Mutational analysis of a nanobody against a PqqD family protein

A surface that mixes hydrophobic side chains with carboxylates poses a problem for any binder, which must cover the nonpolar groups without stranding the charged ones away from water or a hydrogen-bonding partner. The site studied here, on the HPr-rel-A system PqqD family protein of Pseudorhodoferax sp. Leaf274, was of this kind, with leucines and valines lying among acidic residues across helices, strands and loops.

The target sequence was: MWRVHPDARLRMRHWGDESVVYHGASGSTHRLALPVGEMLELLQSVQATPEQISERIDLDRGDVDQVLQEMLRLGIAERL

The starting nanobody, of 125 residues, was: QVQLVESGGGVVQTGDSLMLSCTVSGHLSENNVAGWFRQTPRKQREFVAAITGLFGHTIYGNSVKGRFTVSRDNAKNMVYLRMNSLKPEDTAVYFCAVGNSPIIVYVRPEEYDYWGQGTQVTVSS

Modelled complex:
């Protein structure tokens, strides 16, 4: 199970084919592809397995795993 | 150790097209963002374009949007910049750079880990 870190304090904006995410806990701003932004929005509201994320966002499981590992590295998401 | 070598620079006329190539001697993978920057004498490096390893997400500098296209071929360890509708103000040394993120587009030079030596592009009136 994965979730957005409860202390992350994300602020997101979407336009064109990208998302911009402010990570309040670190003060960082990240420019991301829309599918990554959709994953973050999903994980802010629910906890999910990689399989559930893959089905909901219509992404390949390998891509979901790579995004989750990067979100973990950045302190944006955590594994339960 | 990653080394980057740019090629394809030269002298062209206003309105011409040119394609730059960047050969990555190490490993170019889905874990890397690749970018292009340019620099004129007495100015800071300007962000031109970048492409993520995952999803191929691209971002362009405002001065080149709609005219330039960045692309990559990981199997060949190549990054490309196709430059269309060239103008004299595009004259610069163009640099390829690689950073360590599959999903983040970096727009600042200090965010990139490896740099090429640059290739000159000169656009005549």
């Amino acid at each position: 199970m994965w979730r957005v870190h409860p202390d992350a304090r994300l602020r997101m904006r979407h336009w064109g084919d990208e998302s911009v995410v402010y990570h309040g806990a670190s003060g960082s701003t990240h420019r991301l592809a829309l599918p990554v932004g959709e994953m973050l929005e999903l994980l802010q509201s629910v906890q999910a397995t990689p399989e559930q994320i893959s089905e909901r966002i219509d992404l390949d499981r390998g891509d979901v795993d790579q995004v989750l590992q990067e979100m973990l590295r950045l302190g944006i998401a955590e594994r339960l | 150790q990653v080394q980057l070598v740019e090629s394809g620079g030269g002298v062209v006329q206003t309105g011409d097209s040119l394609m730059l190539s960047c050969t990555v001697s190490g490993h170019l993978s889905e874990n890397n963002v690749a970018g292009w920057f340019r620099q004129t004498p007495r100015k800071q490096r300007e962000f031109v374009a970048a492409i993520t390893g995952l999803f191929g997400h691209t971002i362009y500098g405002n001065s080149v949007k709609g005219r330039f296209t960045v692309s990559r071929d990981n199997a060949k360890n190549m990054v490309y910049l196709r430059m269309n509708s060239l103008k004299p103000e595009d004259t610069a040394v163009y640099f390829c750079a690689v950073g360590n993120s599959p999903i983040i587009v970096y727009v600042r030079p200090e965010e990139y880990d490896y740099w090429g030596q640059g290739t000159q592009v000169t656009v005549s009136s």

Nothing was measured: the structures and all effects on binding came from a structure prediction model and are best read as plausible estimates. A script chose the mutations, and each design was built on and compared with the current lead. Mutations always refer to the nanobody, and numbering is sequential along each chain rather than by an antibody scheme.

In the starting model, CDR2 laid L54, F55 and H57 against the target. CDR3 placed I103 among target residues L32, V36, V67 and E70, while V105 formed a backbone-to-backbone hydrogen bond with target R31.

The first design, S101T+I104F+Y106H, had far weaker predicted binding than the starting nanobody. Originally, S101 hydrogen-bonded to target E70, I104 rested against target H30 and L74, and Y106 grazed target R73. The mutant could not be placed reliably, so its new contacts were unknown and no single mutation could be blamed.

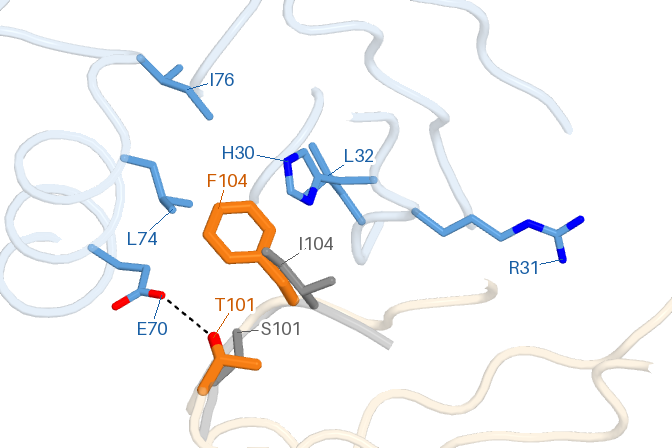
I104F and S101T near target H30, E70 and L74, with old side chains in gray, new ones in orange and target residues in blue. Throughout, dashed lines are the polar contacts of just the one model drawn; the text follows the consensus of the predictions, so the two can differ.

With S101T alone, predicted affinity also fell sharply, and the binding mode was again uncertain. Threonine retains the hydroxyl that serine offered to target E70, which suggested that its extra methyl group crowded the site or altered the loop's conformation.

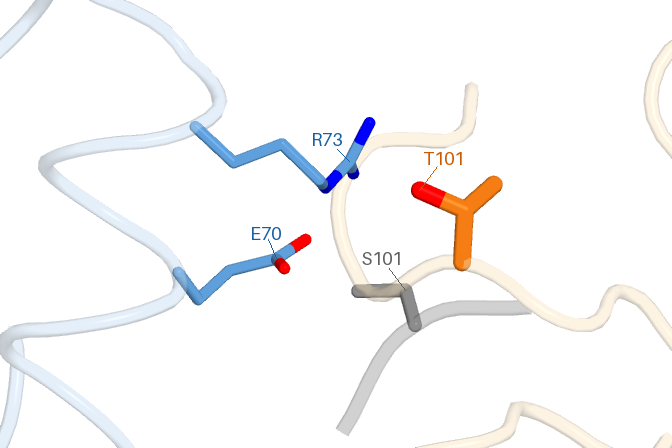
S101T laid onto the earlier pose, beside target E70 and R73.

N100K+S101F+P102E was far inferior by the score. N100 had lain at the edge of target R73, while S101 and P102 both met target E70. No dependable complex emerged, but lysine near arginine, glutamate near glutamate and a bulky ring in place of serine were all plausible liabilities.

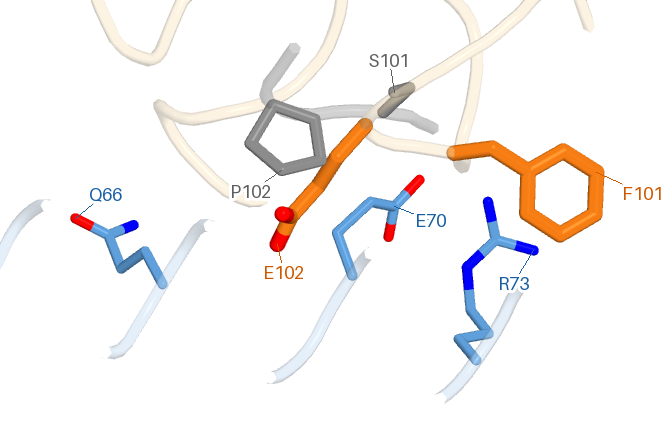
S101F and P102E superimposed on the earlier pose, with target Q66, E70 and R73.

Predicted binding was much weaker for L54F+F55A+I104Q. L54 had contacted target D63 and Q66, and F55 had spanned target A33, V36, L59, D63 and V67. The design redistributed bulk across this patch and put an amide where I104 had met target H30 and L74, but without a trustworthy structure these effects could not be separated.

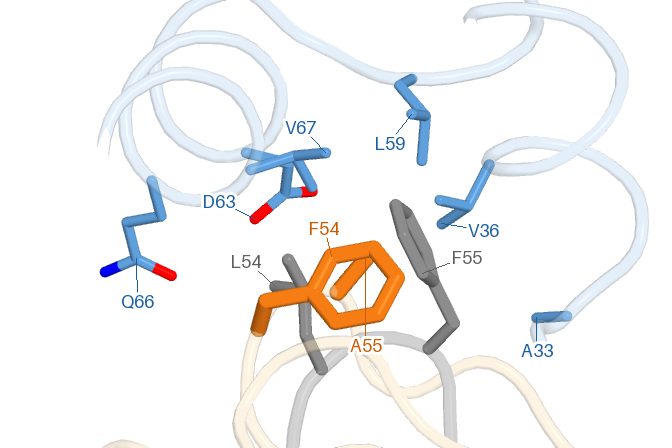
L54F and F55A with target V36, L59, D63, Q66 and V67.

I59V+P102R+V107F brought a large fall in predicted affinity. I59 had only brushed target E18 and R31, whereas P102 lay against target E70 and V107 against target R31. Arginine might seem a natural partner for E70, yet this combination had no settled orientation, possibly because proline's constraint on the backbone mattered more than charge.

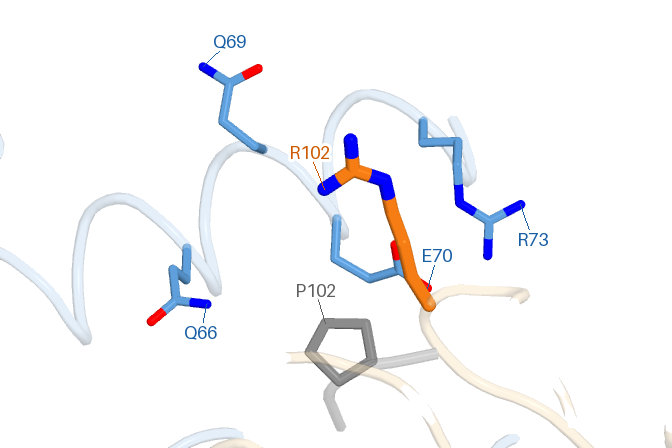
P102R laid onto the earlier pose, near target Q66, Q69, E70 and R73.

By the score, I59Q+S101L+I103V was greatly inferior, and its interface was unresolved. Besides adding an amide near target E18 and R31, it enlarged the serine beside target E70 and shortened the isoleucine that reached target L32, V36 and V67. Either CDR3 mutation could have spoiled a close fit.

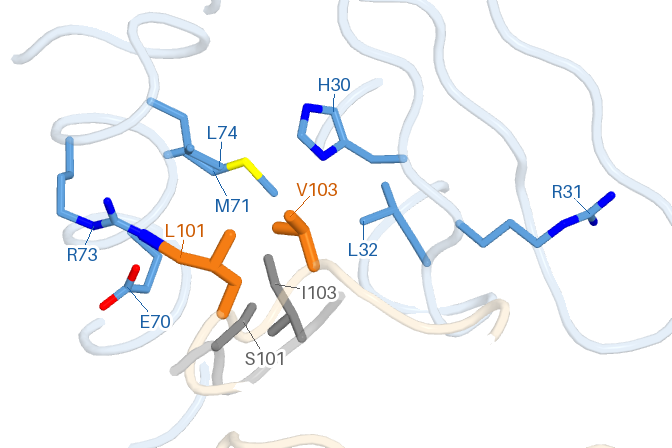
I103V and S101L with target L32, E70, M71 and L74.

With E30D+I104D+V105I, predicted affinity rose, and this design became the current lead. The nanobody's E30 had sat close to the like charge of target D63, whereas the shorter D30 merely grazed target Q66. D104 exchanged nonpolar contact with target H30 and L74 for a hydrogen bond to H30. I105 kept the backbone bond to target R31 and added packing against target E18, R31 and L32. Reduced repulsion, polar pairing and fuller coverage of the strand may each have helped. The gain came despite the loss of L54's contact with target D63 and of S101's hydrogen bond to target E70, so that bond was apparently dispensable.

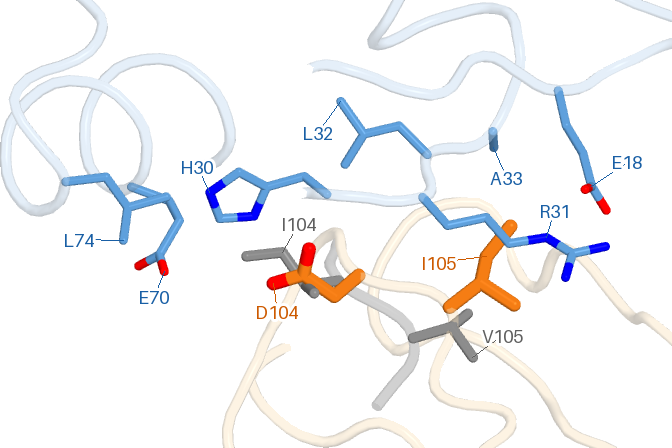
I104D and V105I with target E18, H30, R31 and L32.

I105E made predicted binding far weaker and left no reliable complex. Glutamate could in principle keep the backbone bond and pair with target R31, but it probably sacrificed isoleucine's hydrophobic contact with target L32 while bringing a negative charge toward target E18.

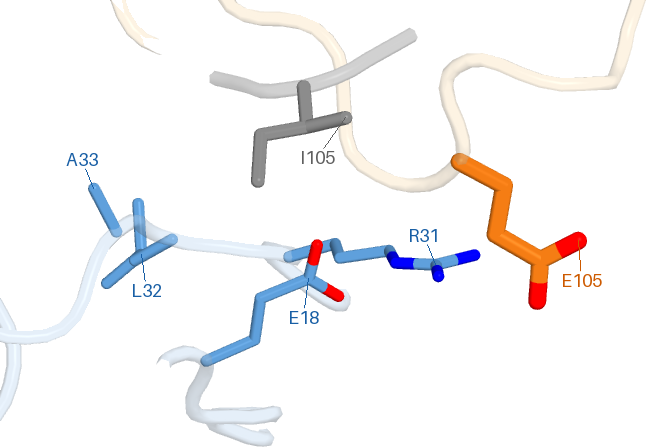
I105E superimposed on the earlier pose, beside target E18, R31, L32 and A33.

T52Q+G56D+P102L was inferior by the score. Nanobody positions 52 and 56 had no persistent contact with the target before or after. L102 only skimmed target E70, against which proline had rested, although L54 regained target D63. The looser fit at E70 offered one explanation, but indirect effects in CDR2 remained possible.

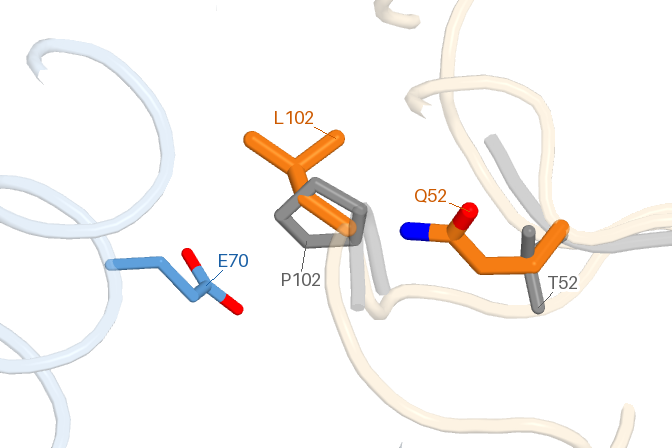
P102L and T52Q, shown with target E70.

Predicted affinity dropped steeply with L54F alone. In the current lead, leucine fitted against the helical target residues Q66 and V67. The mutant could not be positioned with confidence, perhaps because a larger, flat ring did not suit that space.

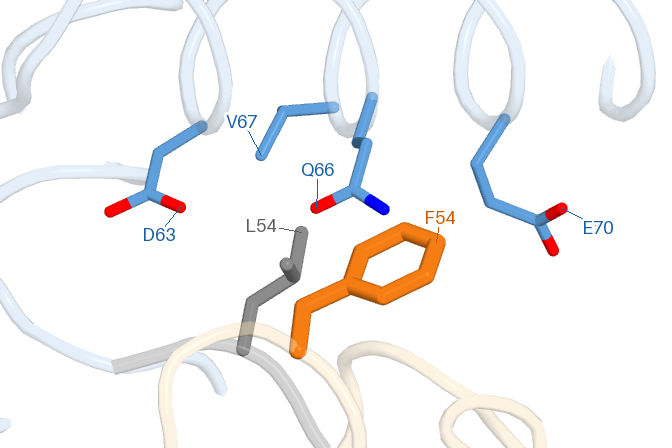
L54F near target D63, Q66, V67 and E70.

I59P gave much stronger predicted binding and was carried forward in the current lead. Like isoleucine, proline made only glancing contact with target E18 and R31. The sole new feature was a seemingly unfavorable approach of nanobody D104 to target E70, so the contacts did not explain the gain. Proline may have steadied the backbone at the end of CDR2.

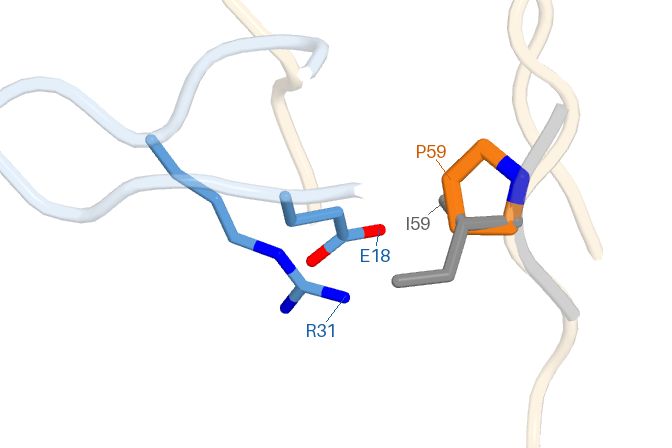
I59P beside target E18 and R31.

For L54Y+H57K+D104V, predicted affinity fell a long way, with no clear binding mode. H57 had lain against target D17, E18 and A33 and hydrogen-bonded to E18, a fit that lysine might not reproduce despite its complementary charge. Valine could not retain D104's hydrogen bond to target H30, and tyrosine again put a ring where leucine had met target Q66 and V67.

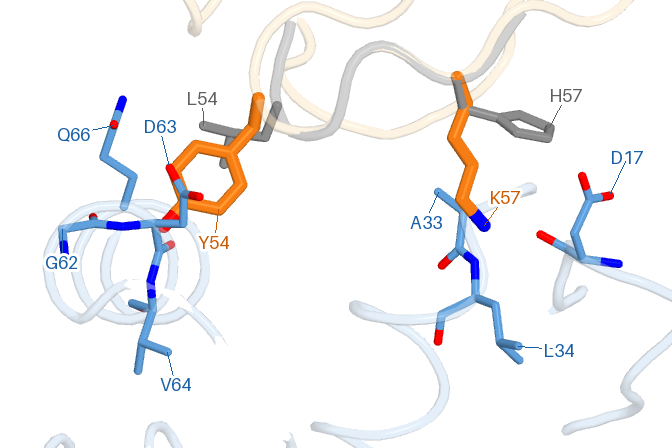
L54Y and H57K laid onto the earlier pose, with target D17, A33, D63 and Q66.

F55I+H57K+D104T proved far inferior by the score. It removed the phenyl ring then covering target P35, V36, L59, D63 and V67, and altered the hydrogen-bonding partners of target E18 and H30. The new contacts could not be determined. H57K was shared with the preceding design, which made it suspect without isolating it.

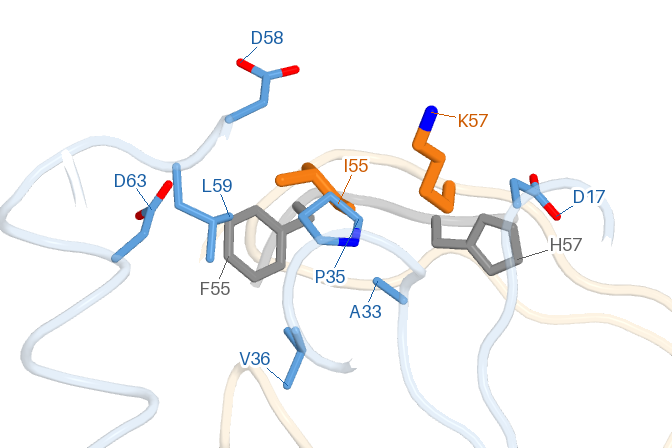
F55I and H57K with target D17, A33, P35, V36, L59 and D63.

T52S+P59I+D104T greatly weakened predicted binding. S52, like T52, made no lasting contact, I59 pressed against target E18 and R31, and T104 both hydrogen-bonded to and rested on target H30. Nanobody N31 gained a hydrogen bond to target Q66 and V107 met target R31, but I105 lost its packing against target E18, R31 and L32. That loss and the reversal of the favorable proline mutation were likely contributors.

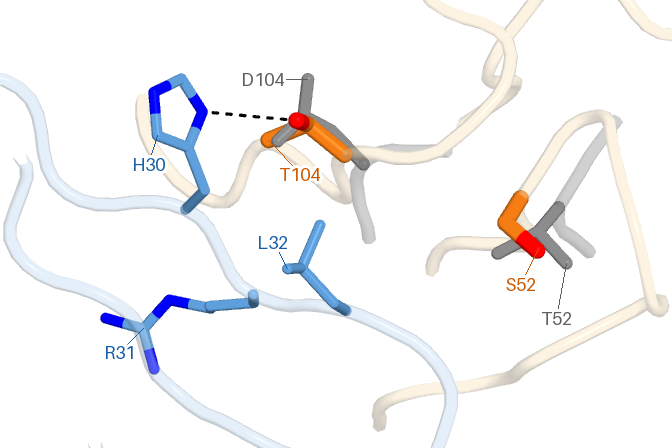
D104T and T52S, shown with target H30, R31 and L32.

A large decline in predicted affinity followed H57Y+P59N+I105Y, for which no credible complex was obtained. The design gave up the proline and substituted tyrosines for the histidine bonded to target E18 and the isoleucine fitted along target R31 and L32. Added bulk and a freer backbone were both possible causes.

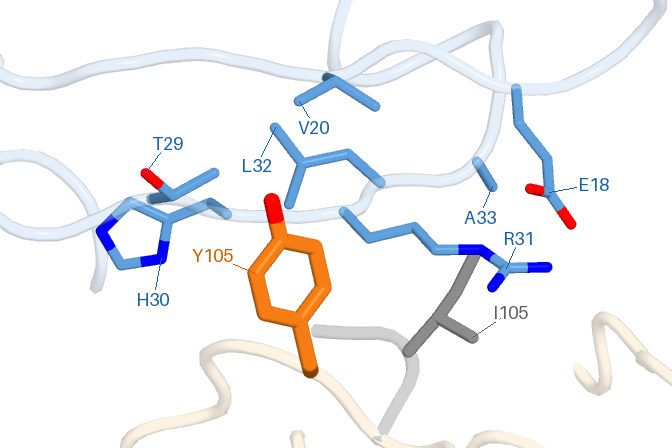
I105Y superimposed on the earlier pose, near target E18, V20, R31 and L32.

D30E+P102R+I103V was much inferior by the score, and its placement was uncertain. It restored the glutamate once close to target D63, removed the proline against target E70 and trimmed the hydrophobic side chain at nanobody position 103. Both CDR3 mutations had appeared in earlier unfavorable combinations, though neither was tested alone.

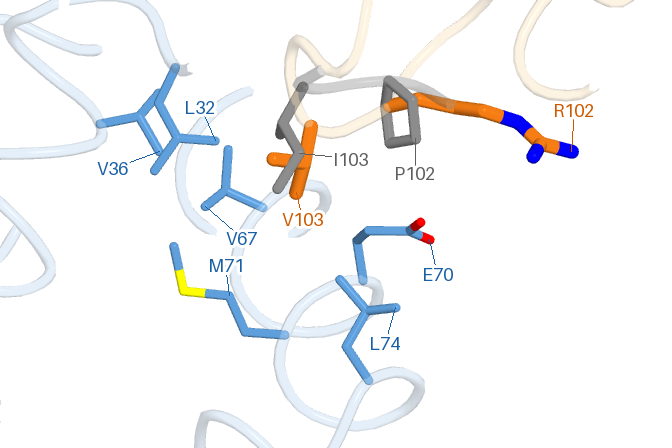
I103V and P102R with target L32, V36, V67, E70 and M71.

With V33I, predicted binding became far weaker and the pose was ill-defined. This CDR1 valine had no stable contact with the target, so the interface offered no explanation. The added carbon may have disturbed packing among the nanobody's own loops in this sequence context.

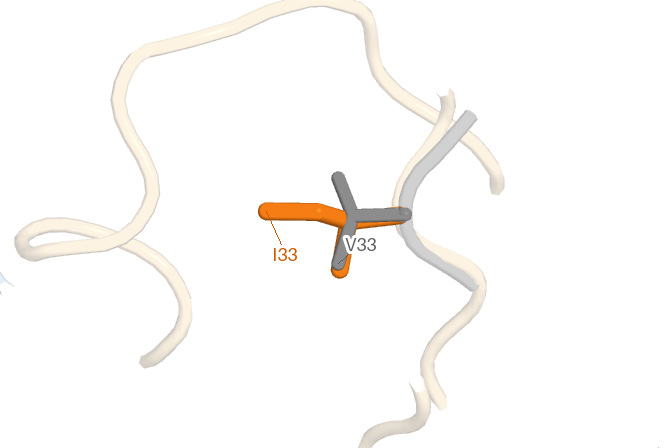
V33I laid onto the earlier pose, with no target residue close enough to be drawn.

V33I+F55V+G56R raised predicted affinity and became the current lead. Where phenylalanine had spread over a broad patch, V55 kept contact with target L59 and formed a hydrogen bond from its backbone to target D63. I103 shifted from target V36 and V67 to M71, V107 regained target R31, and D104 no longer lay close to target E70. Nanobody positions 33 and 56 still made no persistent contact, although arginine may have complemented the acidic surface from a distance. Because V33I alone had been strongly unfavorable, F55V, G56R or both evidently offset or changed its effect.

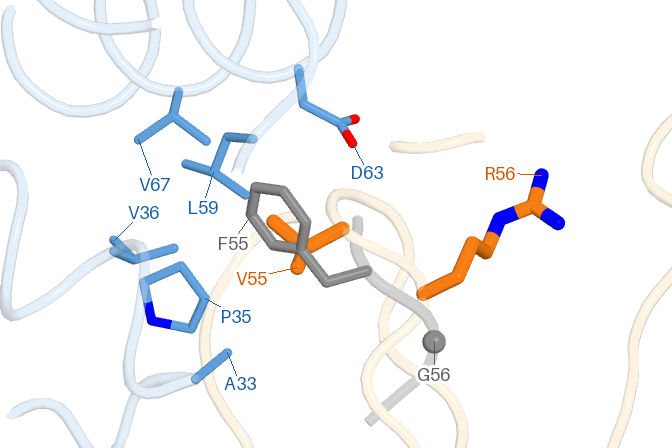
F55V and G56R with target P35, V36, L59, D63 and V67.

This design, E30D+V33I+F55V+G56R+I59P+I104D+V105I, was the best overall. It was far superior to the starting nanobody by the score and had a confidently modelled interface, in which D30 also hydrogen-bonded to target Q66.

Its sequence was: QVQLVESGGGVVQTGDSLMLSCTVSGHLSDNNIAGWFRQTPRKQREFVAAITGLVRHTPYGNSVKGRFTVSRDNAKNMVYLRMNSLKPEDTAVYFCAVGNSPIDIYVRPEEYDYWGQGTQVTVSS

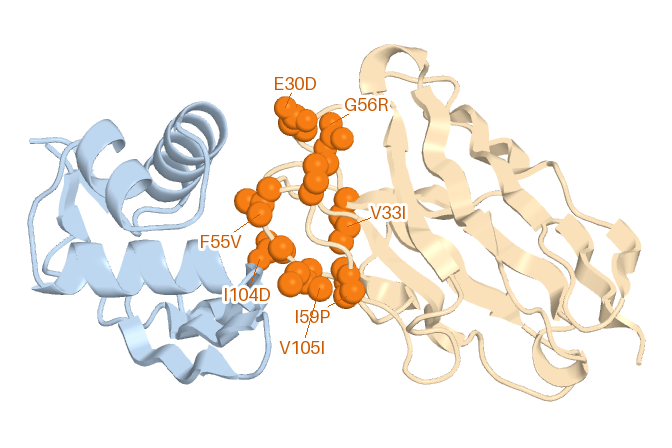
The whole final complex, with the target in pale blue, the nanobody in pale orange and side chains that differ from the start as orange spheres.

Taken together, the predictions favored compact hydrophobic side chains interspersed with well-placed hydrogen bonds. In CDR3, this meant a small serine at 101, proline at 102 against target E70, isoleucine at 103 against target L32 and M71, and aspartate at 104 bonded to target H30. Isoleucine at 105 combined packing with backbone pairing to target R31, supported by V107. In CDR2, the preferred contacts were leucine at 54 on the target helix, valine at 55 (in the company of I33 and R56) against target L59, and histidine at 57 bonded to target E18. Proline at nanobody position 59 gave the only gain traceable to a single mutation, and the shorter acid at position 30 appeared to suit target Q66.

The predictions most directly disfavored phenylalanine at 54, threonine at 101, glutamate at 105 and V33I on its own. Replacing H57 or P102, shortening I103 and putting bulky residues at 101 also appeared best avoided, although that evidence came only from combined mutations.